The target was a DUF2147 domain-containing protein from the Sinorhizobium/Ensifer group.

Target sequence: MKIVIRRMMMATAVMLLTTGAAHADPIEGDFRTPKTGATAKVAACGASFCMTYTSGAFNGKQFAAFASTGNGKYSGKLIDFTNGGKEYTGKAEIAGSDIKVSGCVMGGLVCKDEIFKRL

Starting binder sequence: SLAEARRAVAAFPPDRRRKFFRIFRRIVERRGRERAAADYIRLARFVLRRPEEFEELAREWVPD

Here is the predicted structure of the unmutated complex.
């Protein structure tokens, strides 16, 4: 006569696994630095983003450590190994797929810019 | 003050004064006119305190 089918509501618990994969900040990646032509890697290093040469005369040397300041901007320390390791106030800004890296003196008043091209 | 900074700049040697204004123009182009008075004072103060460092930076950053 009549088939009474009780609907079984199965609450499927979707386990939200937030994978511990590396944080992908827009500044991270591999770049070519135009001043020397050397390549560099930008990667998270604790609460900062560290920039390390991956080719050229200073291969393996970290030359910057920047913290995010919001709105695609970053600041920290920058080292120029071609000028005796002189330290500058470093700044970076997302520029499409590239990043604009600046070395500044006088507390950021006078700056030189370099566009790191993403590889 | 800006008035004090302008008097100091007027007393710079002519070549240093020329370099000062070339660098100052680049500062304004980058940072904007709304900061210009404060930046003028900052740059003038730097030149007065560290003139040799200023000359070195001027050669590197604003080549003629």
């Amino acid at each position: 006569m009549k088939i009474v089918i009780r609907r079984m509501m199965m609450a499927t618990a979707v386990m939200l696994l937030t994978t511990g994969a590396a944080h992908a900040d827009p500044i991270e990646g591999d770049f070519r630095t135009p001043k020397t032509g050397a390549t560099a890697k930008v990667a998270a290093c604790g609460a900062s983003f560290c920039m390390t040469y991956t080719s050229g005369a200073f291969n393996g040397k970290q030359f910057a450590a920047f913290a995010s300041t919001g709105n695609g901007k970053y600041s920290g320390k920058l080292i120029d190994f071609t000028n005796g390791g002189k330290e500058y106030t470093g700044k970076a800004e997302i520029a499409g797929s590239d990043i604009k890296v600046s070395g500044c003196v006088m507390g950021g008043l006078v700056c030189k810019d370099e566009i790191f091209k993403r590889l | 003050s800006l008035a004090e900074a302008r008097r100091a700049v007027a007393a710079f040697p002519p070549d240093r004064r020329r370099k000062f204004f070339r660098i100052f123009r680049r500062i304004v182009e980058r940072r904007g006119r709304e900061r210009a008075a404060a930046d003028y004072i900052r740059l003038a103060r730097f030149v007065l305190r560290r003139p040799e460092e200023f000359e070195e930076l001027a050669r590197e950053w604003v080549p003629d």

All structures and outcomes here were computed, and none was confirmed by experiment.

## Candidate 1: R31K

Arg31, in the binder's second helix, rested against the target's Leu109. The substitution R31K was predicted to be neutral. Lysine only grazed target Gly108 and Leu109, suggesting that the original contact contributed little.

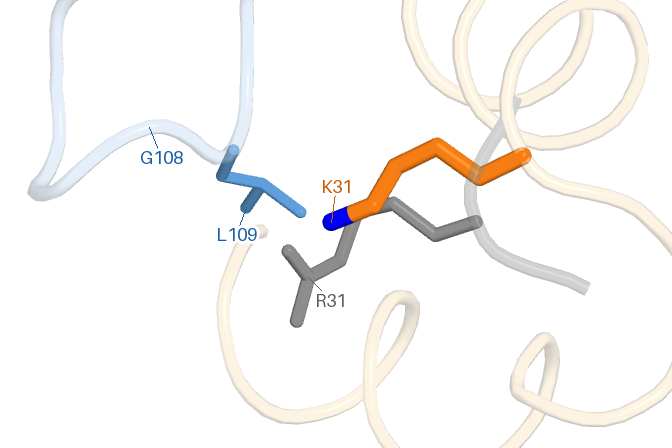
R31K near target Gly108 and Leu109, with the old side chain gray, the new one orange and target residues blue. Throughout, dashed lines are the polar contacts of just the one model drawn; some don't hold up in repeat predictions, and the text doesn't count them.

## Candidate 2: R31Q

R31Q removed the charge from the same neighbor of target Leu109. In silico, it made no appreciable difference. Glutamine also just brushed Gly108 and Leu109, so a positive charge seemed unnecessary here.

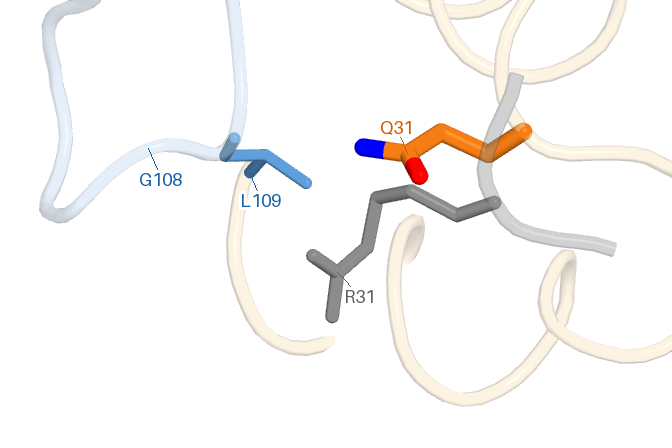
R31Q beside target Gly108 and Leu109.

## Candidate 3: R30L, L43I, W61G

Binder Arg30 had hydrogen-bonded to target Ser102, touched Cys111 and formed a salt bridge with Asp113. Leu43, in the third helix, lay against target Met106, while Trp61, in the fourth, contacted target Tyr88, Val105, Val110, Cys111 and Lys112. Replacing all three was predicted to be deleterious, and no reliable binding pose emerged. Losing the broad tryptophan ring was a plausible cause, though it was not tested alone.

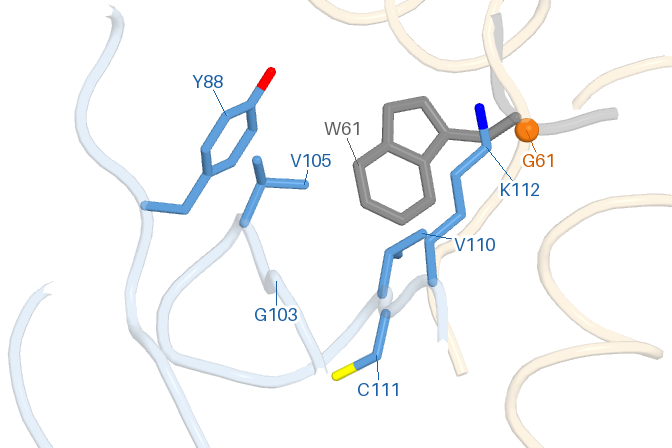
W61G, laid onto the earlier pose, with target Tyr88, Val105, Val110, Cys111 and Lys112.

## Candidate 4: R31Q, L43E, F46Y

R31Q, beside target Leu109, was combined with substitutions at Leu43 and Phe46, both partners of target Met106. The candidate underperformed in silico and could not be placed with confidence. Since R31Q alone was neutral, the likelier cause was bringing polar groups against the nonpolar methionine.

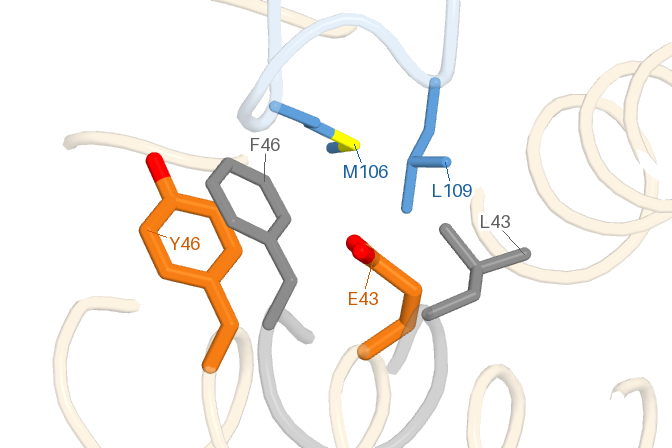
L43E and F46Y near target Met106 and Leu109.

## Candidate 5: I23W, L57I, W61L

Binder Ile23 had skimmed target Val110, Leu57 had touched Val105 and Met106, and Trp61 had spanned five target residues. Together, their substitutions were predicted to be deleterious. The pose became uncertain, perhaps through crowding at position 23 or loss of the ring at 61.

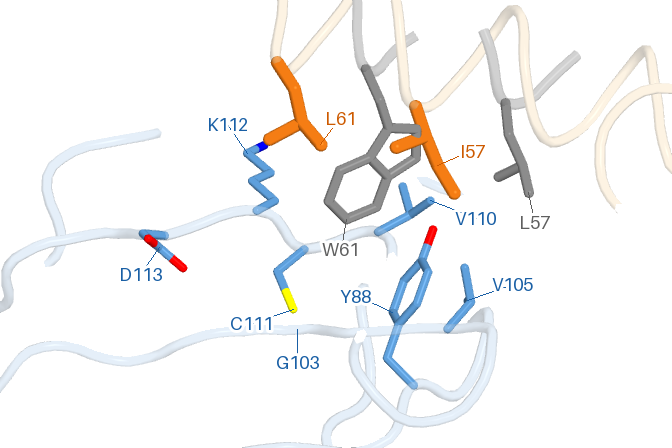
W61L and L57I with target residues including Tyr88, Val105 and Val110.

## Candidate 6: R31E, L43I, E60D

Binder Arg31 contacted target Leu109, Leu43 contacted Met106, and Glu60 shared a backbone hydrogen bond with Lys112. Changing the three gave a candidate that underperformed in silico, with no dependable pose. L43I had also appeared in candidate 3, so branching nearer the backbone may have fitted poorly, although the other substitutions could not be excluded.

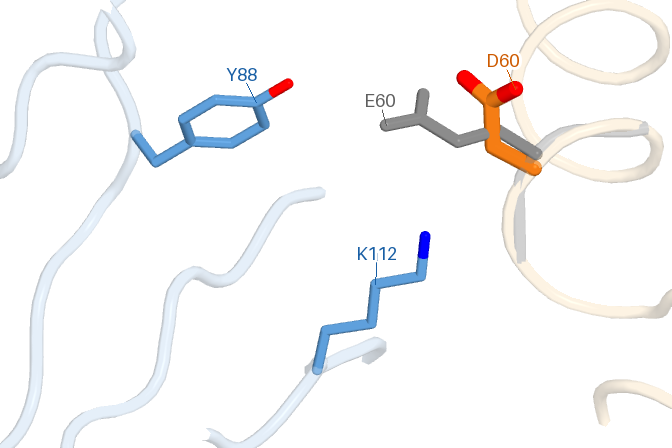
E60D, laid onto the earlier pose, with target Tyr88 and Lys112.

## Candidate 7: D39L

Asp39, in the binder's third helix, sat against target Leu109. Leucine in its place was predicted to be neutral. It hardly reached Leu109, which may explain why a more hydrophobic residue gained nothing.

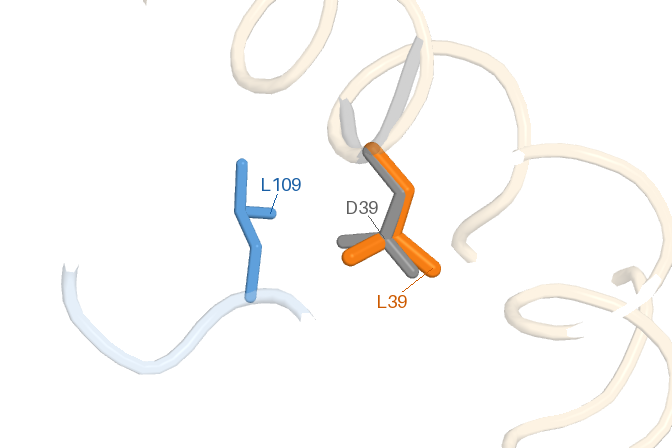
D39L and target Leu109, with the old binder laid onto the new pose.

## Candidate 8: D39L, L43E, F46L

Here D39L, next to target Leu109, accompanied substitutions at Leu43 and Phe46, which both touched target Met106. The predicted effect was strongly deleterious, and no trustworthy pose remained. Burying a charged glutamate against methionine is generally costly, making L43E a reasonable suspect.

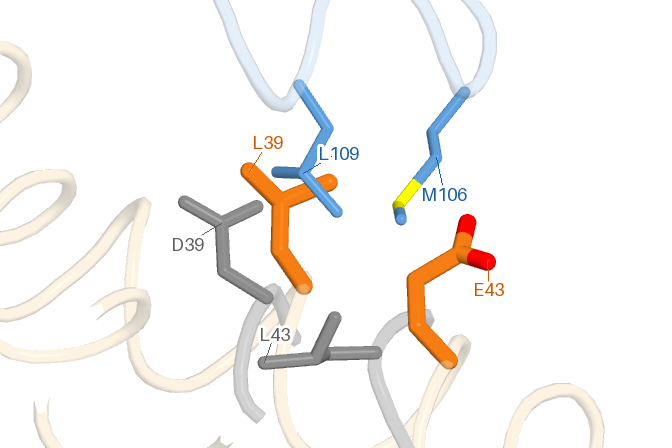
L43E and D39L, laid onto the earlier pose, with target Met106 and Leu109.

## Candidate 9: R30Y

R30Y replaced the arginine that engaged target Ser102, Cys111 and Asp113. Computed performance was essentially unchanged. Tyrosine kept a hydrogen bond to Ser102 and lay against the other two, so the salt bridge appeared replaceable.

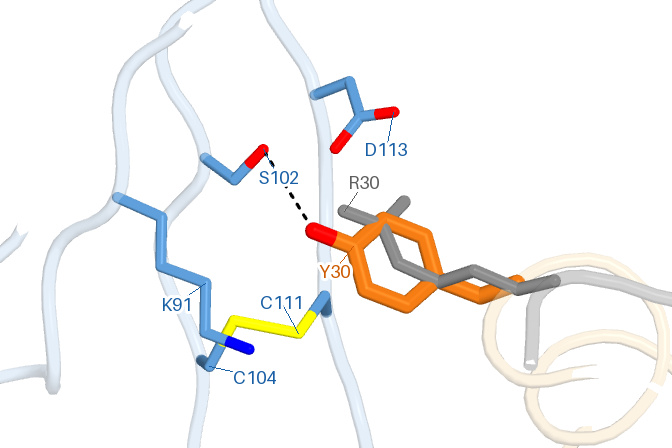
R30Y with target residues including Ser102, Cys111 and Asp113.

## Candidate 10: F46L

Binder Phe46, a partner of target Met106, became leucine. This was predicted to be neutral. Leucine retained the contact, and binder Glu60 gained a salt bridge with target Lys112. An aromatic ring seemed optional here, which strengthened the case against L43E in candidate 8.

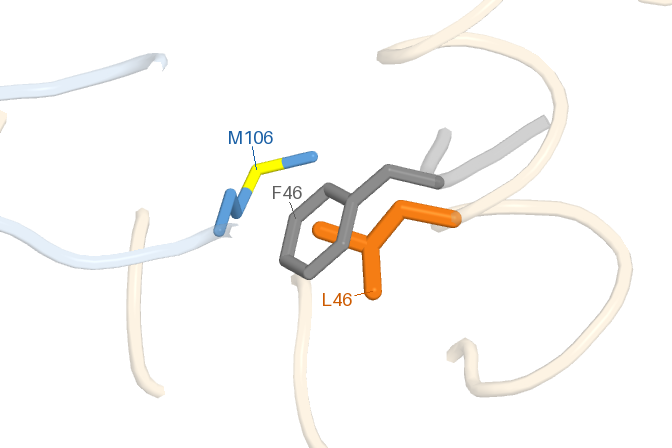
F46L beside target Met106.

## Candidate 11: R31A

R31A cut the side chain touching target Leu109 down to a methyl group. The prediction was again neutral. Alanine made no consistent target contact, further evidence that this position carried little of the interface.

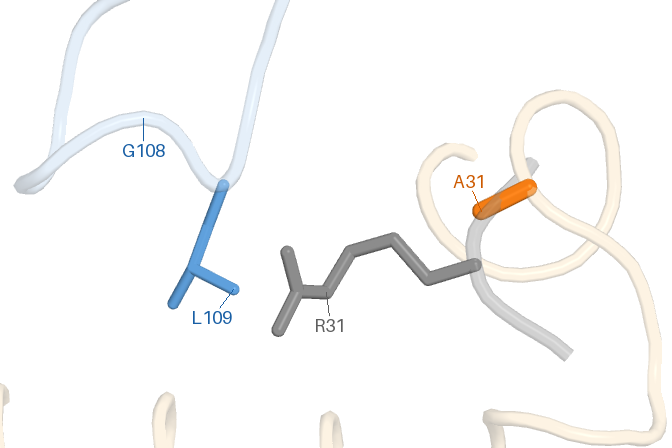
R31A with target Gly108 and Leu109.

## Candidate 12: L57D

L57D put a negative charge where leucine had touched target Val105 and Met106. It outperformed the starting binder in silico and became the best design so far.

Asp57 itself had no stable target contact, but the pose shifted. Binder Arg59 and Glu60 gained backbone hydrogen bonds with target Tyr88, and Phe46 reached Gly107. Meanwhile, Arg30 lost its salt bridge and its packing against target Cys111, and Trp61 left Val110. The benefit may have come indirectly from this rearrangement.

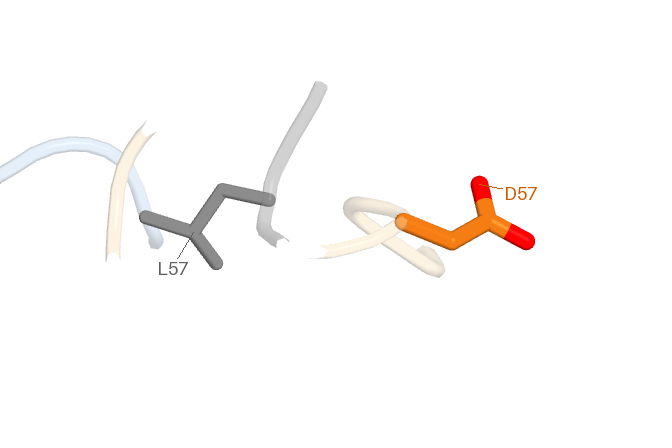
L57D, with the old binder laid onto the new pose and no target residue close enough to draw.

## Candidate 13: R30Q, D39P, E60Q

With L57D carried forward, binder Arg30 hydrogen-bonded to the backbone of target Cys111, Asp39 grazed Leu109, and Glu60 made its backbone bond with Tyr88. Substituting all three was predicted to be deleterious.

Gln30 and Pro39 made only glancing contacts as the pose shifted. Gln60 bonded to target Asn83 and touched Lys86, but both backbone bonds with Tyr88 disappeared. Those losses, or proline distorting the third helix, could have been responsible.

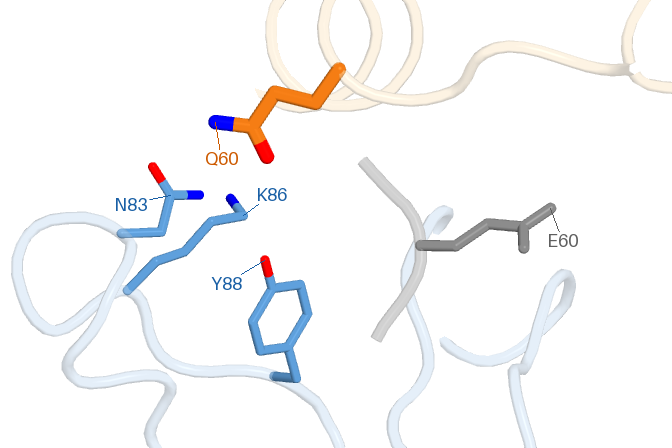
E60Q with target Asn83, Lys86 and Tyr88, the old binder laid onto the new pose.

## Candidate 14: L43M

In the best design so far, binder Leu43 rested on target Leu109. Changing it to methionine was predicted to be strongly deleterious. Met43 only brushed target Met106 and Leu109. Both side chains are hydrophobic, so leucine's particular shape probably mattered, consistent with the poor showing of every candidate carrying isoleucine or glutamate here.

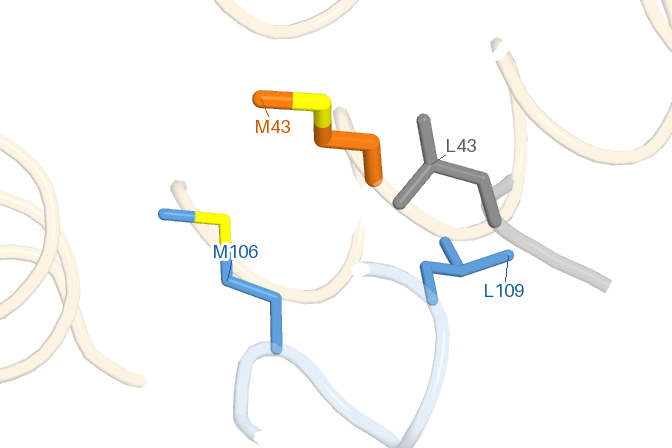
L43M near target Met106 and Leu109.

## Candidate 15: R59E

Binder Arg59, in the fourth helix, touched target Asn83 and made a backbone hydrogen bond with Tyr88. Reversing its charge was neutral in silico. Glu59 kept that bond and added one to Asn83, while binder Arg30 regained its salt bridge with target Asp113. Backbone bonding depends little on the side chain, which may explain the tolerance.

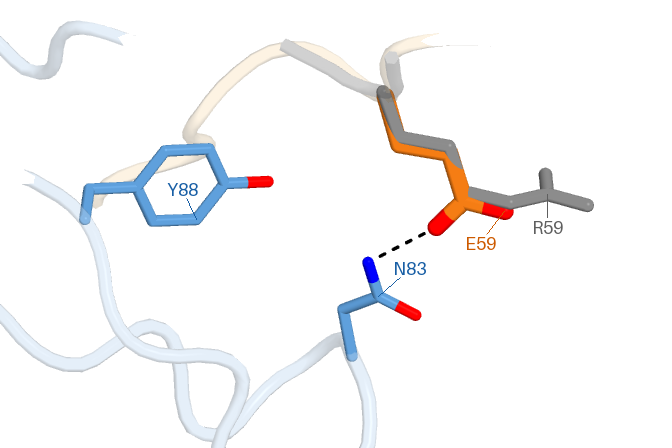
R59E with target Asn83 and Tyr88.

## Candidate 16: V62F

Val62, in the loop after the binder's last helix, touched target Lys35 and shared a backbone hydrogen bond with Asp80. V62F was predicted to be beneficial and joined L57D in the best design so far.

The pose moved again, setting Phe62 against target Met106 and Val110. Binder Leu43 regained Met106, Arg42 bonded to the backbone of Gly107, and Asp57 formed a salt bridge with Lys86. Fuller cover of the hydrophobic patch probably helped outweigh the loss of the backbone bonds with target Tyr88.

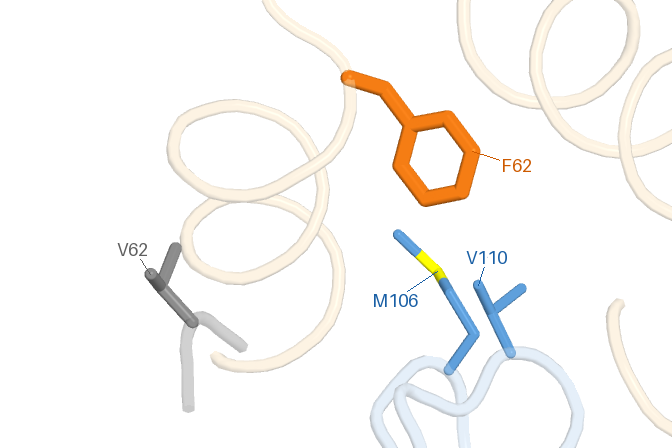
V62F with target Met106 and Val110, the old binder laid onto the new pose.

## Candidate 17: I23V, A58F, W61F

Binder Ile23 now lay against target Met106, Ala58 skimmed it, and Trp61 contacted Tyr88, Val105, Val110, Cys111 and Lys112. The triple substitution outperformed the best design so far in silico and was carried forward.

Each new residue kept essentially its predecessor's contacts. Elsewhere, binder Arg42 no longer sat near the like-charged target Lys91, though Glu56 lost a salt bridge with Lys86. Reduced repulsion may have helped, but no single substitution could be credited.

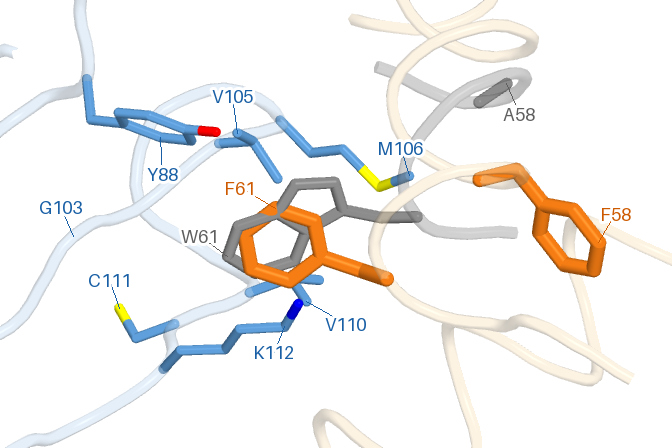
W61F and A58F with target residues including Tyr88, Val105, Met106 and Val110.

## Candidate 18: D57M

Binder Asp57 paired with target Lys86 and touched Val105 and Met106. The methionine variant underperformed in silico. Met57 contacted target Val110 instead, the salt bridge was gone, and binder Val23 and Phe54 lost Met106. As with the original leucine, a larger nonpolar residue here may have favored a poorer arrangement.

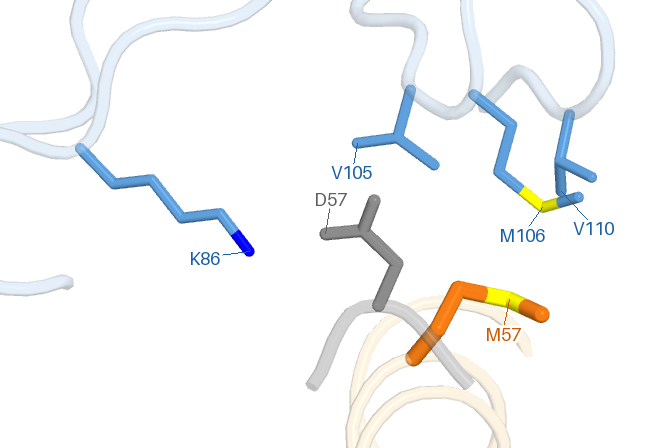
D57M with target Lys86, Val105, Met106 and Val110.

## What the predictions favor

The best design overall was candidate 17, carrying I23V, L57D, A58F, W61F and V62F. It far outperformed the start in silico, with a confidently modelled interface.

Final binder sequence: SLAEARRAVAAFPPDRRRKFFRVFRRIVERRGRERAAADYIRLARFVLRRPEEFEEDFREFFPD

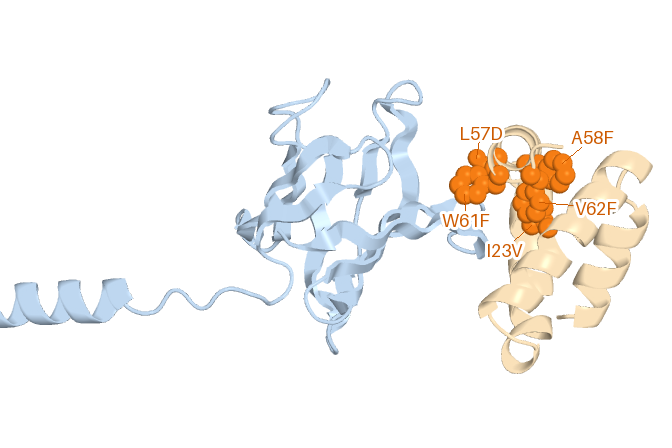
The final complex, with the target pale blue, the binder pale orange and side chains that differ from the start as orange spheres.

The predictions favor nonpolar cover over target Val105, Met106, Leu109 and Val110. In the final model, binder Val23, Leu43, Phe46 and Phe54 surrounded Met106, while Ile27 touched Leu109 and Val110. The favored choices are leucine at binder position 43, phenylalanine at 62 and, less certainly, an aromatic ring at 61 reaching from target Tyr88 to Lys112. At the patch's edge, aspartate is preferred at 57, where it joined binder Glu60 in pairing with target Lys86.

Binder positions 30, 31, 39, 46 and 59 tolerated the single substitutions tried. The predictions argue against methionine at 43 and against leucine or methionine at 57. They also caution against isoleucine or glutamate at 43, glycine or leucine at 61, and proline at 39, although these were seen only in combinations.